The target was an ABM domain-containing protein: MPIARYWVVKTGGNEVTEDMVNVWKENFLDYAMQNGCLRGALVADDERIIAVSMWPDMAALEAVVESDHYSVIGEAVGASWGAGGIDLSEDIEFVCNGDVLAMMVPGGM

The starting binder was a nanobody, numbered sequentially along its chain: QVQLVESGGALVQPGGSLRLSCAASGFTINDYASRWYRQAPGKEREWVAGMSAISRDPSYEDSVKGRFTISRDDARNTVYLQMNSLKPEDTAVYYCNVRNFFEYWGQGTQVTVSS

In silico complex, binder last:
Amino acid sequence: MPIARYWVVKTGGNEVTEDMVNVWKENFLDYAMQNGCLRGALVADDERIIAVSMWPDMAALEAVVESDHYSVIGEAVGASWGAGGIDLSEDIEFVCNGDVLAMMVPGGM
Amino acid sequence: QVQLVESGGALVQPGGSLRLSCAASGFTINDYASRWYRQAPGKEREWVAGMSAISRDPSYEDSVKGRFTISRDDARNTVYLQMNSLKPEDTAVYYCNVRNFFEYWGQGTQVTVSS
């Protein structure tokens, strides 16, 4: 069963910059897509940034988040977002990993 | 702010039991892989036991299988290592480690098994 991961971060009123988006995309999303991630998105409003990713199963997700490279990604993203006023060690509101119970694909329902 | 603090290390006789605790503060451990390492004098730090980040699947180094049990209490934000049938070769400083995007280490707790 596919897994959706939501990584929810408070902005604290700080602007989400193009650099922050690019660093997340070029470090995390590129790596994830090479390692079994099905799709991902980074979304934001005034209060939160949400990193969304979808995985074929829990094993694929765990292989990425437990990898040594994931910590390297954490350093890169943490530095970029920290320069923008978002401290990932303190500003993560929650992380959710859940079974995808319903989904529509293009050309379907 | 962010801390891991191990406790429960003691001097015990061979065949005894200890339970180590690793309490996290400043963050929640619910999305972290949890691990115990140990380091004996003059040796490199070695992995002892682990629990996967999300599925919570335990795994163990061969020499401790059947004797040690890793567990976790999310409500207390704490990782445990139950150590039974202790042997002198289990003597070491035991370190708690948690990892996902960030990695944190505790300061270590001394376990001494002496006849």

All structures and changes in binding were predicted, not measured.

## Round 1: Ser55Tyr

The nanobody's Ser55, in CDR2, hydrogen-bonded to target Glu62 through both backbone and side chain. Following Ser55Tyr, it was predicted to bind far less tightly than the starting design, which remained the parent sequence. No reliable complex emerged. Tyrosine probably held its hydroxyl too far out to replace serine's.

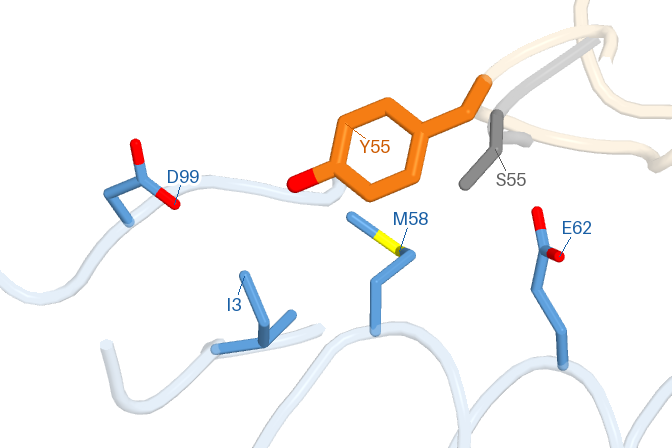
Ser55Tyr near target Met58 and Glu62, with the old side chain gray, the new one orange and target residues blue. Here and below, any dashes link polar atoms that lie close in one sampled model; the discussion ignores those that don't recur across predictions.

## Round 2: Gly26Asn + Ser55Gly + Phe101Trp + Phe102Tyr

In CDR3, Phe101 lay against target Trp7, Tyr70, Ile73, Gly74, Val77 and Leu88, and Phe102 against Leu88 and Ser89. The binder's Gly26 grazed target Ser89, while Ser55 bonded to Glu62. The prediction, in short, was much worse binding. The variant could not be placed with confidence; losing the serine hydroxyl or enlarging the ring at 101 may have contributed.

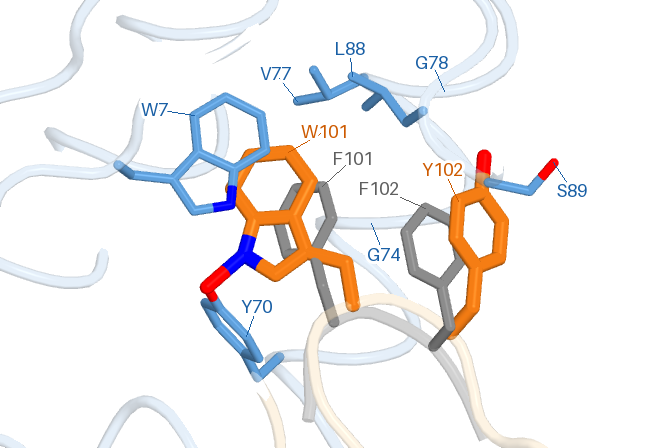
Phe101Trp and Phe102Tyr beside target Trp7, Tyr70, Leu88 and Ser89.

## Round 3: Gly26Lys + Ile54Met + Arg99Trp + Phe101Tyr

Besides Gly26 and Phe101, these swaps replaced Ile54, which touched target Met58, Leu61, Glu62 and Asn97, and Arg99, which paired with target Asp68 and bonded to Glu66's backbone. The modelled complex appeared far less stable than the parent's. Its geometry was uncertain, though tryptophan could not have kept the salt bridge.

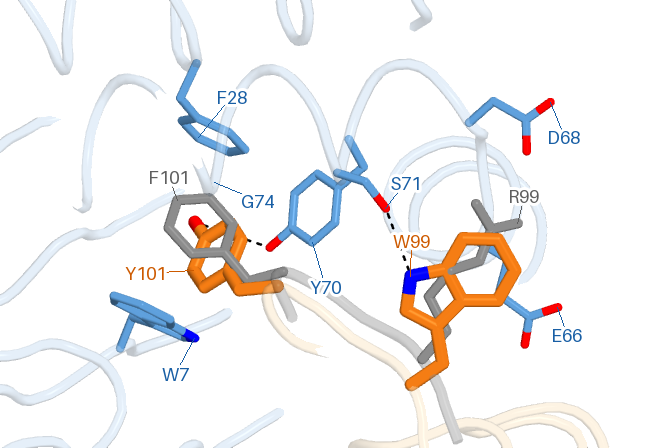
Phe101Tyr and Arg99Trp with target Trp7, Glu66, Asp68 and Tyr70.

## Round 4: Ser52Asp + Ile54Phe + Arg56Tyr + Arg99Lys

The binder's Ser52 and Ile54 hydrogen-bonded to target Glu62, which Arg56 brushed, while Arg99 paired with target Asp68. Next to the parent sequence, this variant was predicted to bind far worse. Its contacts were unresolved. Adding an acid and removing a positive charge near Glu62 may have caused repulsion.

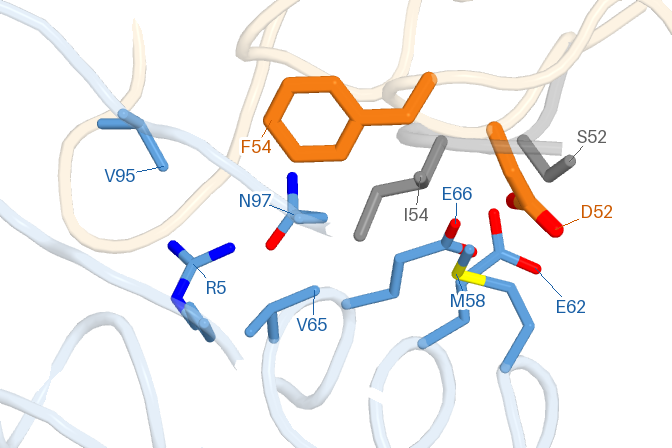
Ile54Phe and Ser52Asp, overlaid on the parent's pose, near target Met58, Glu62 and Glu66.

## Round 5: Arg99Tyr

This swap changed only the CDR3 arginine that engaged target Asp68 and Glu66. Versus the parent sequence, Arg99Tyr was computed to be much the weaker binder. No dependable arrangement was found, and losing the positive charge opposite Asp68 was a likely cause.

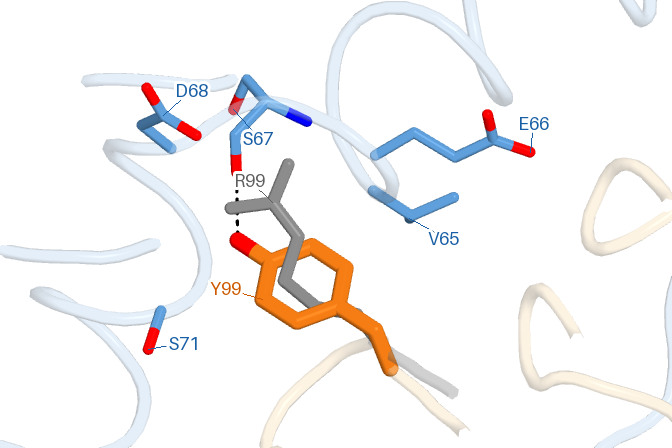
Arg99Tyr beside target Glu66, Ser67 and Asp68.

## Round 6: Asp31Met + Ile54Lys + Asn100Lys + Phe101Tyr

In CDR1, Asp31 formed a salt bridge with target Arg5. The binder's Asn100 made a backbone hydrogen bond with target Ser71, while Ile54 and Phe101 covered largely nonpolar patches. Predicted affinity fell sharply. Without a trustworthy complex, blame could not be assigned, but burying lysine in place of isoleucine is usually costly.

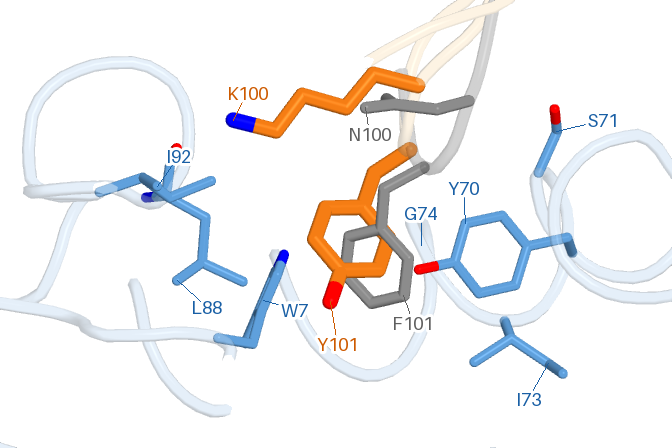
Phe101Tyr and Asn100Lys, overlaid on the parent's pose, near target Trp7, Tyr70 and Ser71.

## Round 7: Ala53Leu

Ala53 of CDR2 rested against target Glu66 and made a backbone hydrogen bond to it. With leucine there, the nanobody was expected to bind far less tightly. The modelling settled on no clear placement; so close an approach may have favored a small side chain.

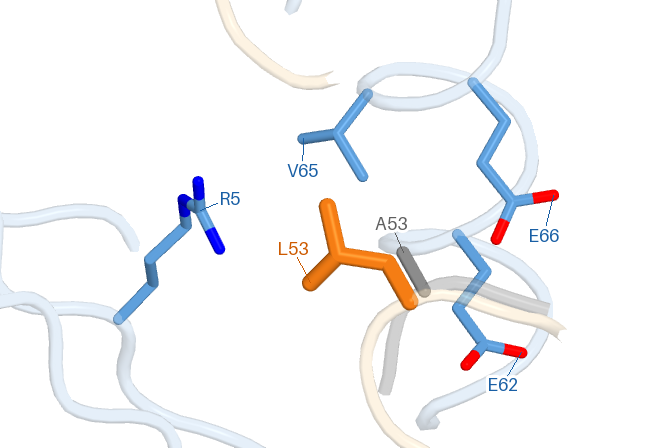
Ala53Leu near target Glu62, Val65 and Glu66.

## Round 8: Asp31Tyr

Besides pairing with target Arg5, the binder's Asp31 touched Val95 and hydrogen-bonded to Asn97, all on target strands. The forecast for Asp31Tyr was worse binding. New contacts could not be established, but a neutral ring presumably made a poor substitute for the charge pair.

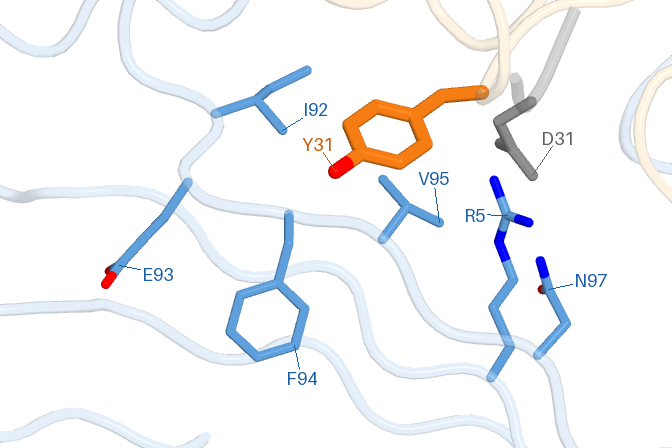
Asp31Tyr with target Arg5, Val95 and Asn97.

## Round 9: Phe102Asp

The binder's Phe102 leaned on target loop residues Leu88 and Ser89. Carrying Phe102Asp, the computed complex appeared much less stable than the parent's. It had no well-defined geometry, and a short, charged side chain was probably ill suited to covering leucine.

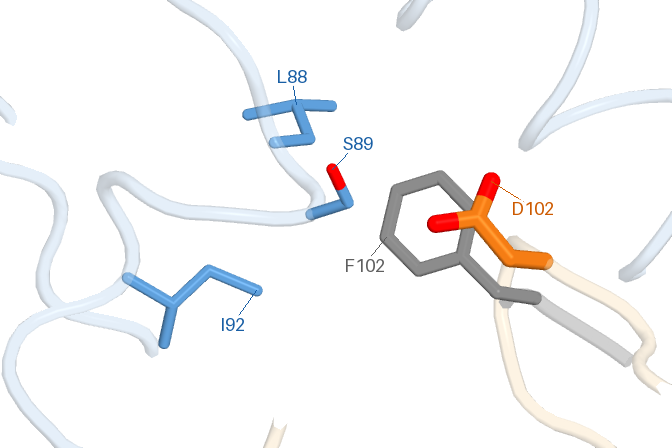
Phe102Asp beside target Leu88, Ser89 and Ile92.

## Round 10: Asp31Ala + Ile54Asn + Arg99Ile + Phe101Ile

The binder's Asp31 and Arg99 paired with target Arg5 and Asp68, while Ile54 and Phe101 sat against the patches around target Met58 and Trp7. Beside the parent sequence, the variant bound far worse in prediction. No convincing complex formed, plausibly because both salt bridges were removed and both nonpolar contacts altered.

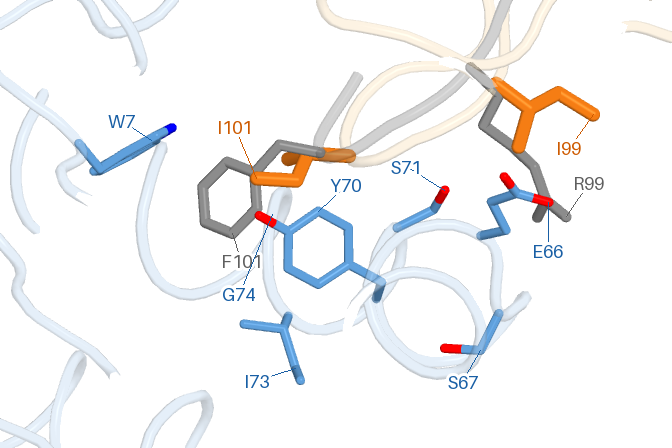
Phe101Ile and Arg99Ile, overlaid on the parent's pose, near target Trp7, Glu66 and Tyr70.

## Round 11: Asn100Gly

Asn100 of CDR3 met target Ser71 through a backbone hydrogen bond. Versus the parent sequence, Asn100Gly was predicted to be the stronger binder, and the swap was carried forward.

Glycine kept that bond. Elsewhere, the binder's Ile54 gained contact with target Val65, and Asp31 lost its bond to target Asn97. The asparagine side chain seemed dispensable, and glycine's backbone freedom may have let the loop settle more comfortably.

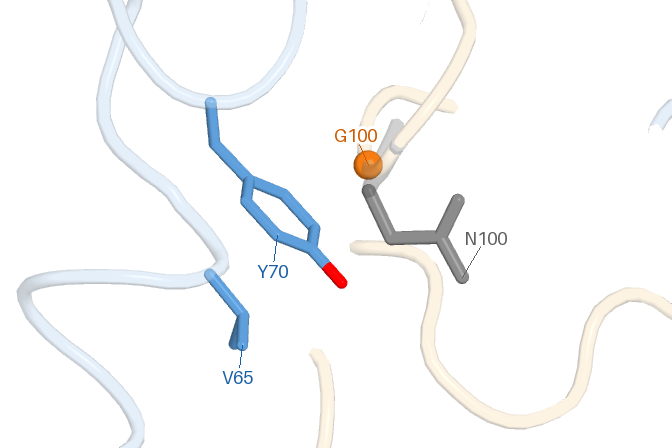
Asn100Gly with target Val65 and Tyr70.

## Round 12: Phe102Tyr

The ring of the binder's Phe102 covered target Leu88 and Ser89. With tyrosine, predicted binding was essentially unchanged, and the swap was not kept. Both contacts survived, although the binder's Ile54 slipped away from target Val65. The ring apparently did the work, with little help from the hydroxyl.

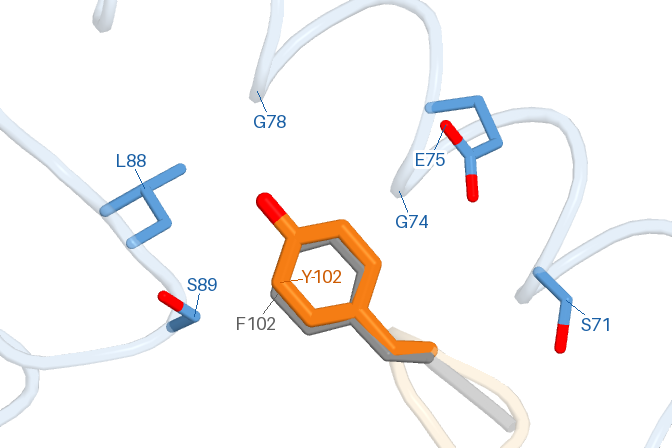
Phe102Tyr near target Gly74, Leu88 and Ser89.

## Round 13: Arg99Lys

The binder's Arg99 held a salt bridge with target Asp68 and a hydrogen bond to Glu66's backbone. Following Arg99Lys, the nanobody was predicted to bind more tightly, and it became the parent sequence.

Lysine gave up the backbone bond but kept the salt bridge and nestled against Asp68. Charge therefore seemed the essential feature, with the slimmer side chain perhaps fitting better. In round 4, the accompanying swaps may have masked this benefit.

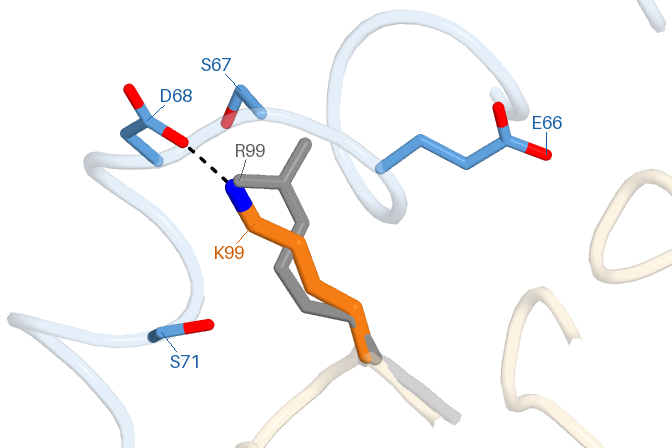
Arg99Lys beside target Glu66 and Asp68.

## Round 14: Asp31Gln + Gly100Val + Phe101Tyr + Tyr104Gln

The binder's Asp31 engaged target Arg5 and Val95, Gly100 bonded to target Ser71, Phe101 filled its nonpolar patch, and Tyr104 skimmed target Ser89. In brief, much worse binding was expected. The interface could not be defined; the lost charge and reduced loop freedom were both plausible causes.

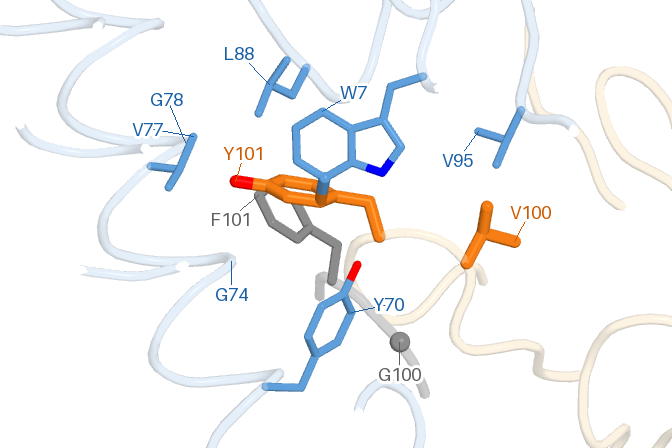
Phe101Tyr and Gly100Val with target Trp7, Tyr70, Val77 and Leu88.

## Round 15: Gly26Pro + Asp31Glu + Lys99Tyr + Tyr104Trp

The binder's Gly26 and Tyr104 only brushed the target loop around Ser89, while Asp31 and Lys99 supplied the salt bridges. With these swaps, the modelled complex appeared far less stable than the parent's.

Pro26 and Trp104 met target Glu90 and Ser89, respectively. Glu31 kept target Arg5 and Val95 and bonded to Asn97. Tyr99 touched target Glu66, Ser67 and Ser71 and hydrogen-bonded to Ser67 and Asp68. These additions apparently could not offset losing the Asp68 salt bridge and the bond from binder Gly100 to target Ser71.

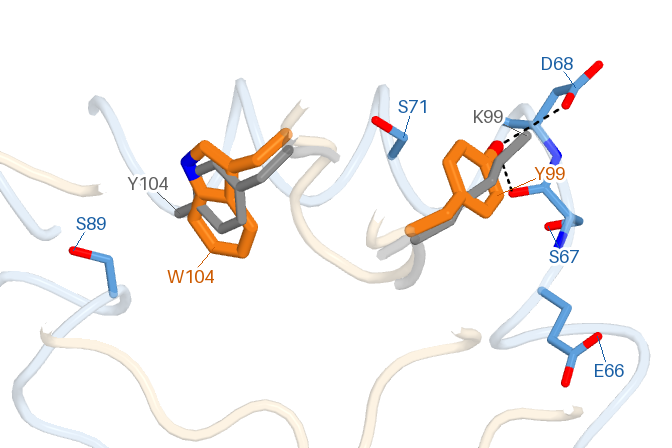
Lys99Tyr and Tyr104Trp near target Ser67, Asp68, Ser71 and Ser89.

## Round 16: Phe102Tyr

The binder's Phe102 now touched target Gly74 as well as Leu88 and Ser89. Next to the parent sequence, Phe102Tyr was predicted to bind about equally well, and phenylalanine stayed. Tyrosine also reached target Glu75, but the neighboring Phe101 lost target Ile73, perhaps an even trade.

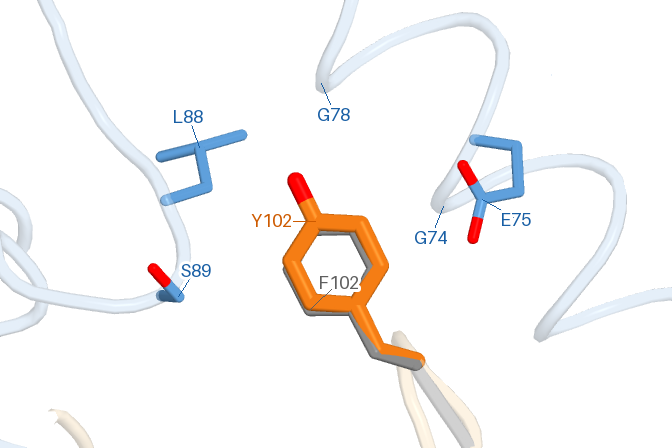
Phe102Tyr with target Gly74, Glu75, Leu88 and Ser89.

## Round 17: Ile54Phe + Ser55Trp + Gly100Leu + Tyr104Asn

The binder's Ile54 and Ser55 gripped the target helix around Glu62, Gly100 bonded to target Ser71, and Tyr104 grazed target Ser89. Against the parent sequence, the variant was computed to be a far weaker binder. It found no secure placement, possibly because three enlarged side chains crowded the interface.

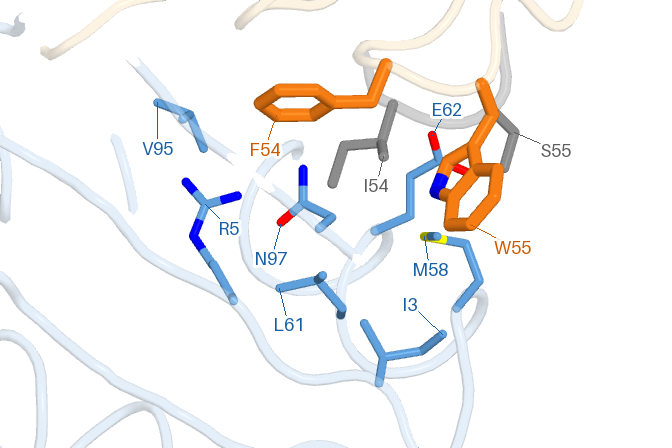
Ile54Phe and Ser55Trp, overlaid on the parent's pose, near target Met58, Leu61 and Glu62.

## Round 18: Thr28Ser + Ala33Leu + Arg56Gly + Pro58Leu

The binder's Ala33 touched target Glu66 and its Arg56 scarcely reached target Glu62; its Thr28 and Pro58 made no lasting contact. Predicted affinity rose, and all four swaps were kept.

Leu33 still lay against Glu66, the other three added no contacts, and the binder's Ser52 lost its bond to target Glu62. Leucine may have covered more surface, but the contacts did not explain the gain, and no single swap could be credited.

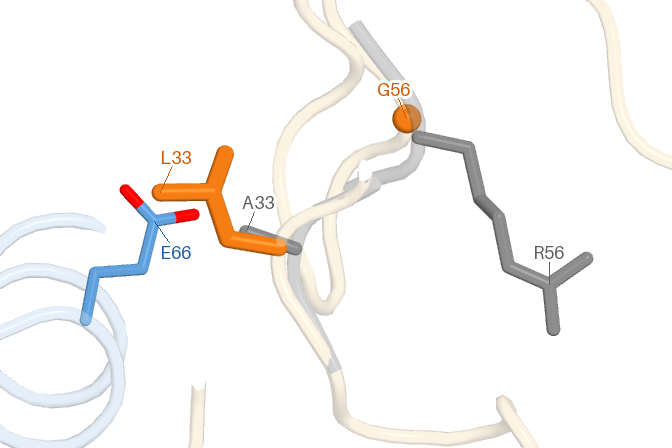
Ala33Leu and Arg56Gly with target Glu66.

## Round 19: Ala53Leu

In the new parent sequence, Ala53 still touched and hydrogen-bonded to target Glu66. After Ala53Leu, the nanobody was expected to bind far less tightly, and alanine stayed. Leucine preserved those contacts and reached target Val65, which the binder's Ile54 lost. The extra bulk probably displaced its neighbor.

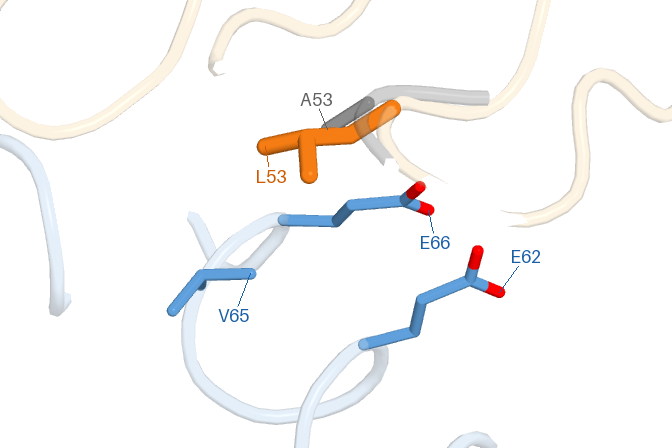
Ala53Leu beside target Glu62, Val65 and Glu66.

## The resulting design

The best design carried Thr28Ser + Ala33Leu + Arg56Gly + Pro58Leu + Arg99Lys + Asn100Gly. It was predicted to bind far better than the start, through a confidently modelled interface.

Its sequence was: QVQLVESGGALVQPGGSLRLSCAASGFSINDYLSRWYRQAPGKEREWVAGMSAISGDLSYEDSVKGRFTISRDDARNTVYLQMNSLKPEDTAVYYCNVKGFFEYWGQGTQVTVSS

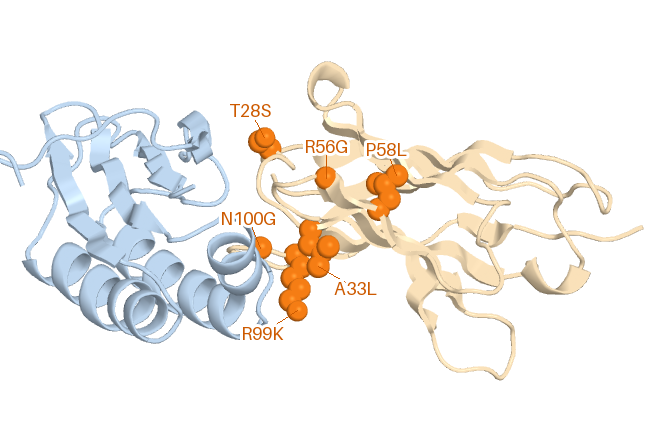
The final complex, with the target pale blue, the binder pale orange and side chains differing from the start as orange spheres.

The predictions favored a binder with two nonpolar anchors: Ile54 against target Met58, Leu61 and Val65, and Phe101 among target Trp7, Tyr70, Ile73, Val77 and Leu88. Neither was swapped alone, so their tolerance remained uncertain. Binder position 102 suited an aromatic ring, either phenylalanine or tyrosine. Complementary charges were favored too, with an acid at 31 facing target Arg5 and a cation at 99, preferably lysine, facing target Asp68. Small binder residues did best at three backbone contacts: Ala53, Ser55 and Gly100, opposite target Glu66, Glu62 and Ser71.

The predictions argued against bulk at binder positions 53 and 55, an acid at 102, and trading either salt bridge for an aromatic ring, even one that made additional contacts.